The binder covers a stretch of β-sheet, along with neighbouring loops and helices, on an SCP domain-containing protein from Rotaria.

Target: MEHSKSGYGENLYMMSSSVPLTGTHGRDATQSWYDEIKDYNYNKPGFKKGIGHFTQVVWNGSTHLGVGIAFGNHGCNAFVVANYSPPGNYQGQFHENVLQPSH

Starting binder, a 90-residue minibinder: MKVIIAKTPEEFMKKTGKKITEKELKAARKIAKIPVPFDKKVIAKIAKEYGNLSVEELLRRLEAMIEAKEEYMKKNGKPTVDFRKLLKKQ

Computed backbone of the complex, before any changes:
């Protein structure tokens, strides 16, 4: 996860296949980002390698989402981008922005 | 058939041995304009339910996710933005 130069938080999901890809894979991308929850420690809030996609997905302060997809390599590569605004993952703000999920 | 997944450009290059062109990422980033807000638990549930989607279908379902985010923000006593006005403006 990175902050874009446009001031957005950004999650990327990239695929490479031996055959041309179809669809947007938005569910798979979102699931892949969210699944990093398994490594997040709510008792020690903060950035760690491997959890930044999850924390951006759930960032309380982020109120807007844009999603795009593009294909490369004759359809065999796919790139899914999610932009979040205001951007998340600022050190010192995880406690109030990455809340434990409710039931 | 083999499908390789990566979440960063560095990981993609390491796993595939292929170079990502900035043209491809720029194209996806252009499409990924920001219109609407979003909710974390609802995203995970909705993503599991909907399968592989076109960009148009993903945007429609993300509108539903954004409505869920508004509900979540209200439950936590925080102001919300009417993202539907932003969608119509775009």
């Amino acid at each position: 996860m990175e902050h874009s130069k446009s001031g957005y938080g950004e999650n990327l999901y990239m695929m490479s296949s031996s055959v041309p890809l179809t669809g947007t894979h938005g569910r798979d991308a979102t699931q892949s980002w969210y699944d990093e929850i398994k490594d997040y420690n709510y008792n020690k809030p903060g950035f760690k390698k491997g959890i930044g996609h999850f924390t951006q997905v759930v960032w309380n302060g982020s109120t807007h989402l844009g999603v795009g997809i593009a294909f490369g390599n004759h359809g065999c590569n796919a790139f899914v981008v999610a932009n979040y605004s205001p951007p998340g993952n600022y050190q010192g703000q995880f406690h109030e922005n990455v809340l434990q999920p409710s039931h | 058939m083999k499908v390789i997944i990566a979440k960063t450009p560095e990981e993609f290059m390491k796993k595939t041995g292929k170079k990502i062109t900035e043209k491809e990422l720029k194209a996806a980033r252009k499409i990924a304009k920001i219109p609407v807000p979003f909710d974390k638990k609802v995203i995970a549930k909705i993503a599991k339910e909907y399968g592989n989607l076109s960009v148009e279908e993903l945007l429609r379902r993300l509108e539903a996710m954004i409505e869920a985010k508004e509900e979540y923000m209200k439950k936590n006593g925080k102001p919300t933005v009417d993202f539907r006005k932003l969608l119509k403006k775009q």

Every structure and every effect on binding described here is computed by a predictive model, not measured. Each round makes swaps in the parent, the best binder so far, and is judged against it.

## Round 1: positions 9, 24 and 41

What do P9->R, E24->Q and K41->L do to the starting binder? Predicted affinity is essentially unchanged. R9 gives up proline's contact with target L12 and only grazes M14. Q24 keeps target F79 but loses G72, while position 41 stays off the interface. The parent stands.

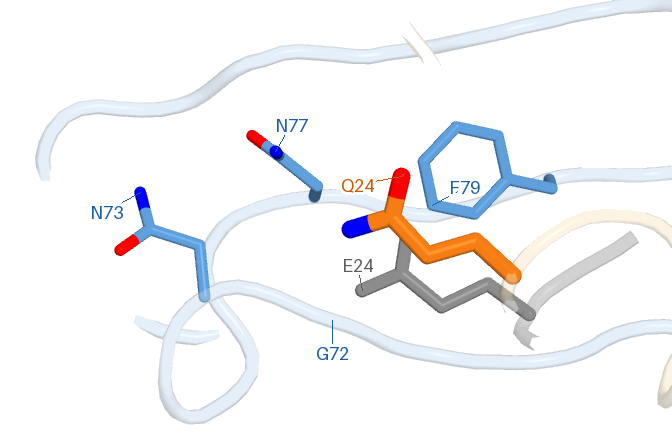
E24->Q near target G72 and F79, with the old side chain gray, the new one orange and target residues blue. Dashes in these pictures mark polar contacts in a single prediction; the text follows the consensus of the predictions, so the two can differ.

## Round 2: positions 31, 33 and 47

Do I31->V, K33->R and A47->G make a difference? Predicted binding holds level. Although the pose shifts, the shorter V31 still rests on target G68. R33 merely brushes target S6, Y8 and N83, and position 47 has no steady partner either way. None is kept.

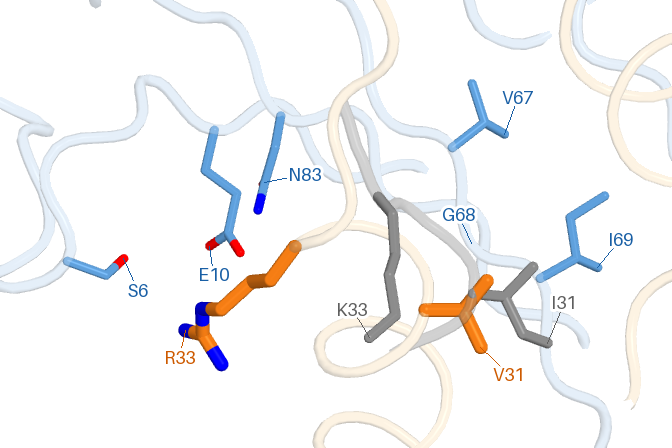
K33->R and I31->V with target S6, G68 and N83.

## Round 3: positions 12 and 55

How does the binder take F12->R with V55->I? Expected affinity stays about the same. The F12 ring lies against target M14 and S16, whereas arginine hydrogen-bonds to S16 and leans on F79. In a shifted pose, I55 reaches target Q31 and Y34. Gains and losses may cancel, and the parent remains.

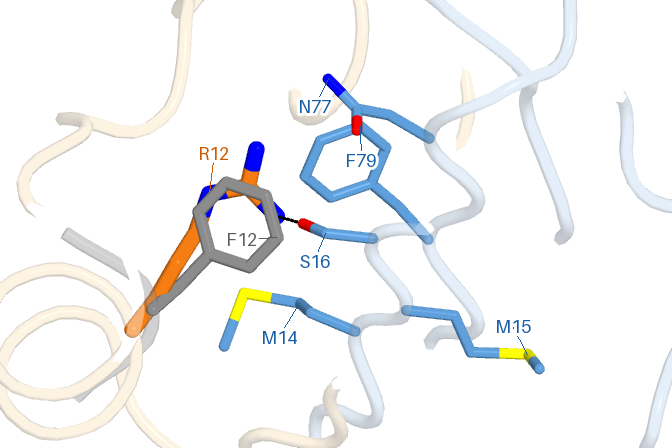
F12->R beside target M14, S16 and F79.

## Round 4: positions 61, 72 and 73

What follows from R61->N, Y72->F and M73->Y? Predicted affinity increases greatly. All three lie in the binder's fourth helix, and none previously held a steady contact. Now the pose shifts: N61 meets target T24 and hydrogen-bonds to the backbone of H25 and G26, F72 settles against target T30, Q31 and Y34, and Y73 covers target V58.

A short amide suits exposed backbone, and aromatic rings offer broad surfaces to bury. Engaging the target's helices this way probably explains the gain, though no swap can be credited alone. This design becomes the parent.

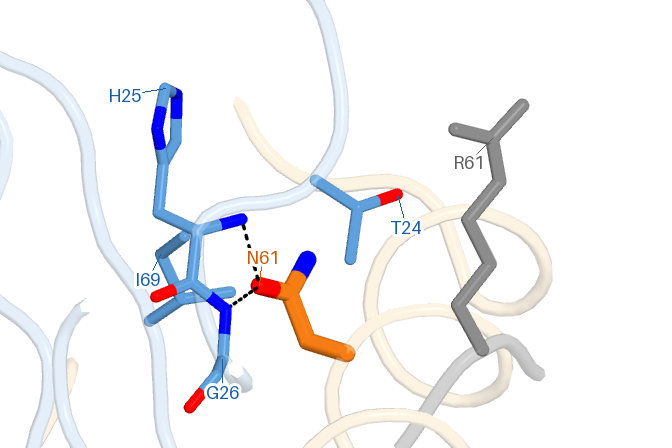
R61->N with target T24, H25 and G26, the old binder laid onto the new pose.

## Round 5: positions 32 and 68

What comes of A32->V and A68->R? The pair is predicted to weaken binding. A32, in the second helix, nestles against target V67, V81 and N83; valine trades that fit for a backbone hydrogen bond to V67. R68 leaves target R27, keeps T30, and adds Y34 and a hydrogen bond to Q31. Binder A28 also loses target I69 and V81, suggesting that extra bulk unsettles the second helix. Both swaps are dropped.

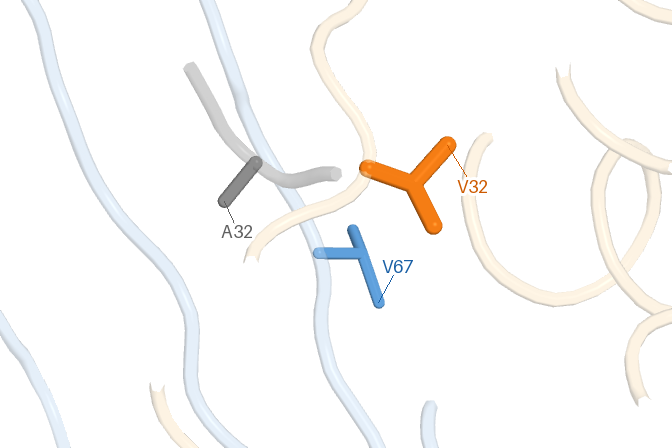
A32->V at target V67, the old binder laid onto the new pose.

## Round 6: positions 24 and 27

Where do E24->D and A27->F lead? They are expected to enhance affinity. A27 hardly reaches target A70, but phenylalanine lies against it. The shorter D24 releases target F71 and G72 while keeping F79, and binder E57 picks up F71. A ring filling the space above a small target residue is a plausible cause, although the swaps are not separated. Both pass into the new parent.

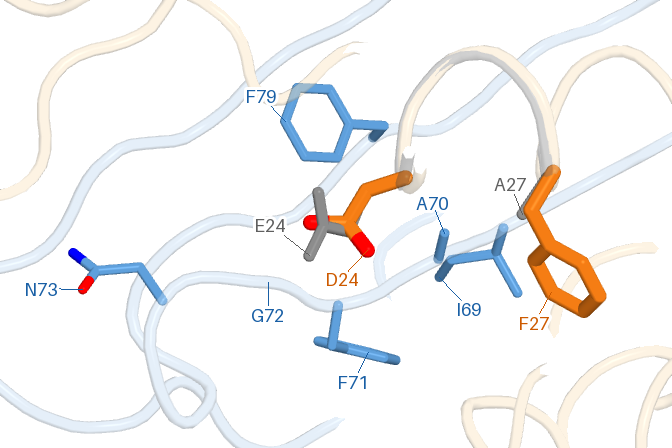
E24->D and A27->F with target A70, F71, G72 and F79.

## Round 7: positions 29 and 52

Does it matter if the binder takes R29->K and N52->K? Predicted affinity hardly moves. K29 preserves the salt bridge to target E10 and the contact with V81, adding L12, so either positive side chain seems to serve. Position 52 skims target F71 before and after. The parent is retained.

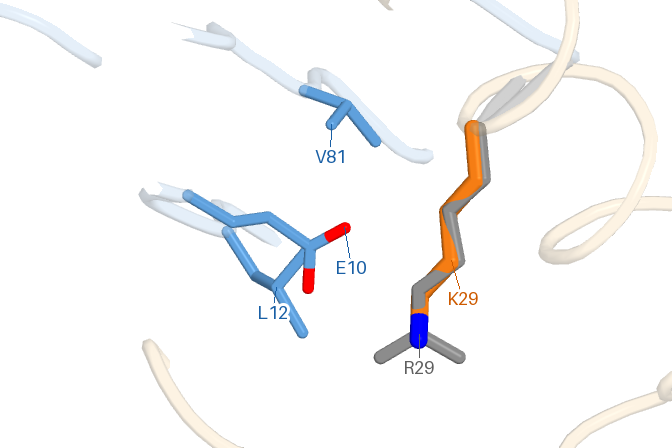
R29->K among target E10, L12 and V81.

## Round 8: positions 1, 57 and 86

What is the effect of M1->Q, E57->K and L86->E? Predicted affinity decreases sharply. Q1 still touches target V19, but K57 loses target F71, and E86 loses leucine's faint contact with target L65. The pose shifts, and binder K2 forfeits its hydrogen bonds to target S18. The charge reversal at 57 or the new charge at 86 could be responsible. All are discarded.

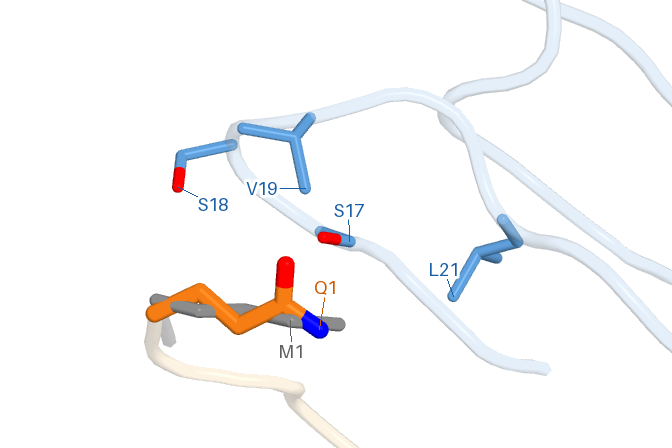
M1->Q near target S18 and V19.

## Round 9: positions 18, 68 and 83

How do K18->R, A68->L and F83->L fare? They are predicted to weaken binding severely. F83, in the fifth helix, spreads across target S62, T63, H64 and L65; leucine makes no steady contact. L68 moves from target R27 and T30 to G26, W33, L65 and V67, while binder L58 and L62 lose contacts with that V67 and L65, respectively. Position 18 stays marginal. A lost ring and a displaced helix may both contribute, and the parent stays.

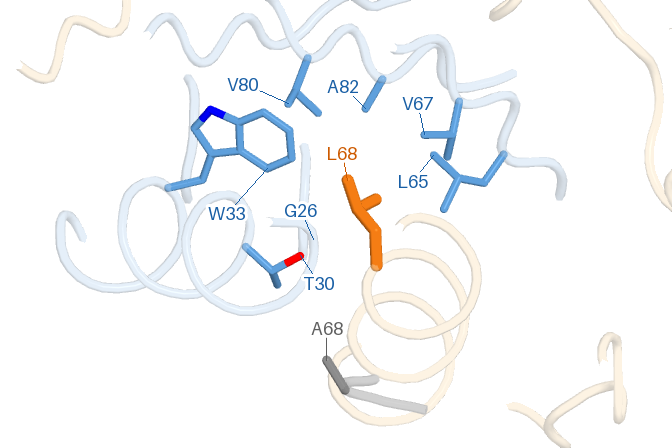
A68->L with target G26, W33, L65 and V67, the old binder laid onto the new pose.

## Round 10: positions 86 and 88

What happens with L86->E and K88->L? Expected affinity falls steeply, so neither is kept. L86 only brushes target L65, E86 has no steady partner, and position 88 has none in either form. These contacts explain little. Since binder L58, L62 and A64 also lose contacts, L86 may help hold the binder's own helices in place.

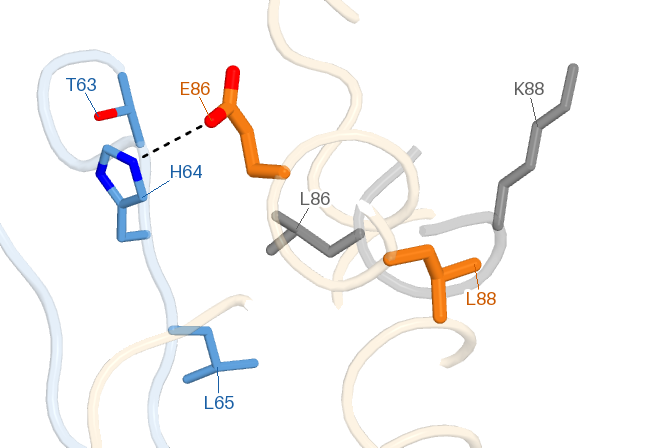
L86->E and K88->L with target T63, H64 and L65.

## Round 11: positions 7 and 28

What do the tyrosines of K7->Y and A28->Y bring? They are expected to reduce affinity drastically, and the binder can no longer be placed reliably. In the parent, K7 forms a salt bridge with target E36, hydrogen-bonds to the S32 backbone and lies along W33 and H53. A28 sits against target I69. Tyrosine removes the charge at one site and may overcrowd the other, but their shares are unknown. The parent stands.

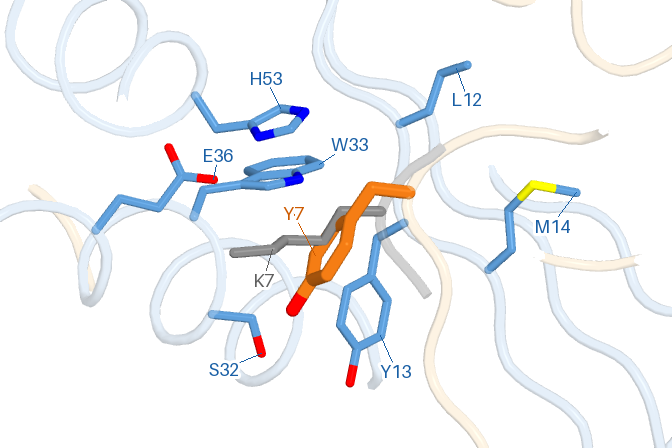
K7->Y beside target S32, W33, E36 and H53.

## Round 12: positions 58 and 64

What results from L58->I and A64->G? Predicted binding becomes much weaker. L58 rests on target V67 and G68, whereas isoleucine, branching nearer the backbone, only grazes V67 and I69. Without alanine's methyl, position 64 scarcely meets target G26 and R27. Glycine also tends to loosen helices, so the fourth helix probably fits less well. Neither swap survives.

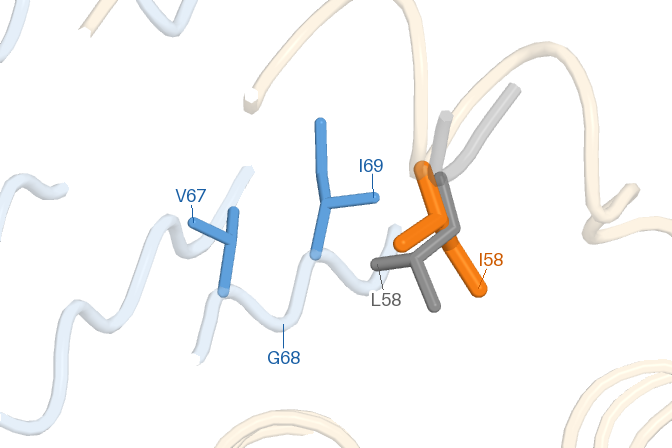
L58->I over target V67, G68 and I69.

## Round 13: positions 34 and 76

Do the loop swaps I34->V and N76->H change anything? Expected affinity is much as before. V34 gains a glancing contact with target G66. H76 keeps asparagine's hydrogen bond to target Y34 and contact with P101, adding F54, V58 and a hydrogen bond to the L99 backbone. Binder Y73 meanwhile loses its hydrogen bond to target V58, perhaps offsetting this. The parent continues.

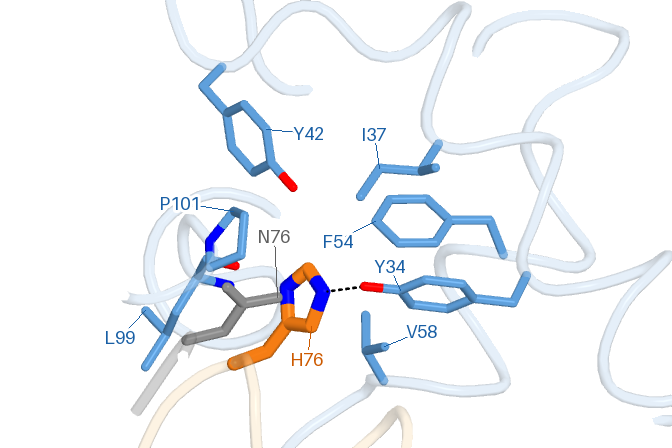
N76->H with target Y34, F54, V58, L99 and P101.

## Round 14: positions 52, 64 and 86

How does N52->Q combine with A64->G and L86->E? Predicted affinity drops heavily. Q52 skims target F71 just as asparagine does. G64 again draws away from target G26 and R27, and E86 from target L65. Those two swaps are the likelier causes, given their earlier rounds, though neither is tested alone. The set is dropped.

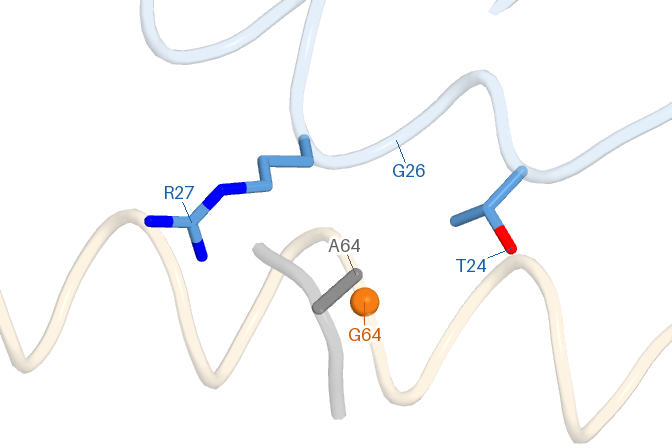
A64->G next to target T24, G26 and R27.

## Round 15: positions 24 and 83

What about D24->Y and F83->Y? Together they are predicted to weaken binding greatly. Y24 adds target F71 and G72 to its contact with F79, while Y83 keeps target T63, H64 and L65 but loses S62. Such modest changes do not explain the drop, though the hydroxyl at 83 may be awkward to bury. The parent is unchanged.

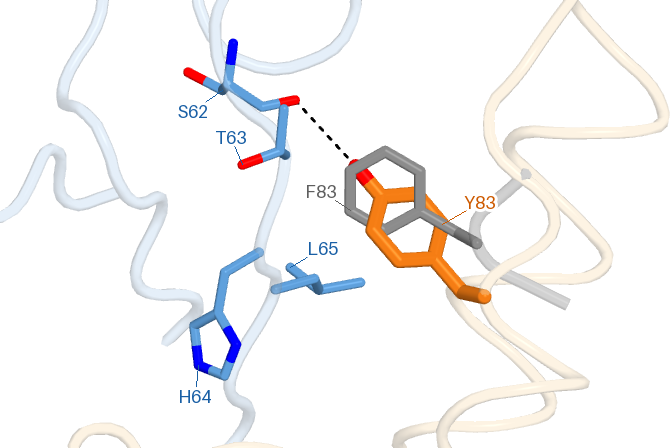
F83->Y against target S62, T63, H64 and L65.

## Round 16: positions 5, 27 and 64

How do I5->F, F27->A and A64->I turn out? They are expected to reduce affinity substantially. F5, in the binder's strand, keeps target Y13 and M15. A27 largely surrenders target A70, and I64 exchanges target G26 for T30 while keeping R27. Binder N61 loses its hydrogen bond to target H25, hinting that isoleucine props the helix away. None is carried forward.

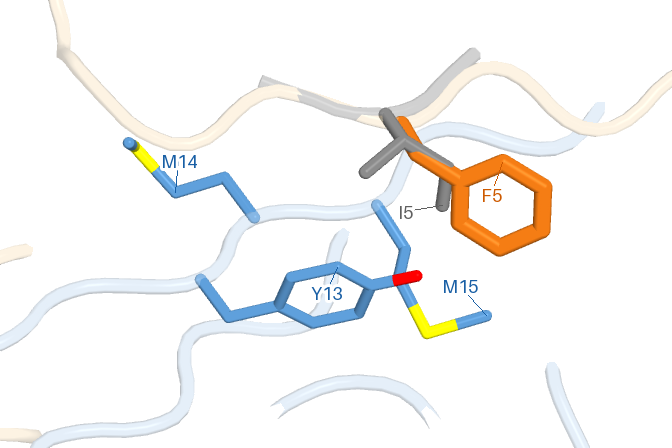
I5->F beside target Y13, M14 and M15.

## What this target wants

The best design comes from round 6 and carries E24->D, A27->F, R61->N, Y72->F and M73->Y. Its predicted binding is far stronger than the starting binder's, with a confidently modelled interface.

Final binder: MKVIIAKTPEEFMKKTGKKITEKDLKFARKIAKIPVPFDKKVIAKIAKEYGNLSVEELLRNLEAMIEAKEEFYKKNGKPTVDFRKLLKKQ

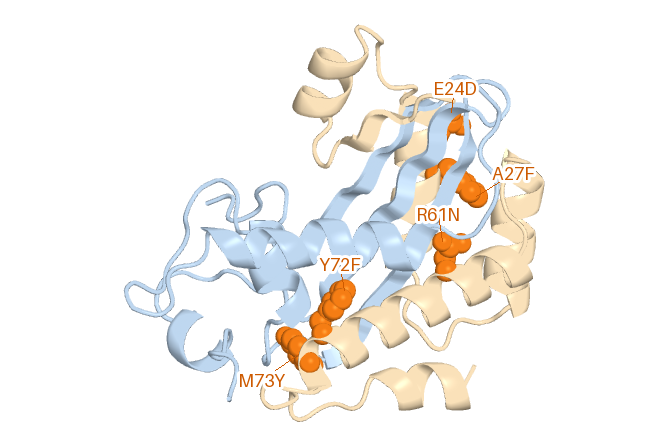
The whole final complex, with the target pale blue, the binder pale orange and side chains differing from the start as orange spheres.

The predictions favor a binder whose K2, I4 and A6 pair backbone to backbone with target S18, S16 and M14. Positive side chains at 7 and 29 answer target E36 and E10. In the fourth helix, a short amide at 61 meets the target's H25 and G26 backbone, leucine at 58 covers target V67 and G68, and rings at 72 and 73 cover target T30, Q31, Y34 and V58. Phenylalanine suits 27, over target A70, and 83, along target S62 to L65.

Because swaps come in groups, the cautions are inferences. The predictions favor keeping alanine at 28, 32, 64 and 68, where the binder's helices lie close to the target. They argue against glycine at 64, glutamate at 86, and losing the charge at 7 or either phenylalanine at 27 and 83. Extra contacts alone do not ensure higher predicted affinity.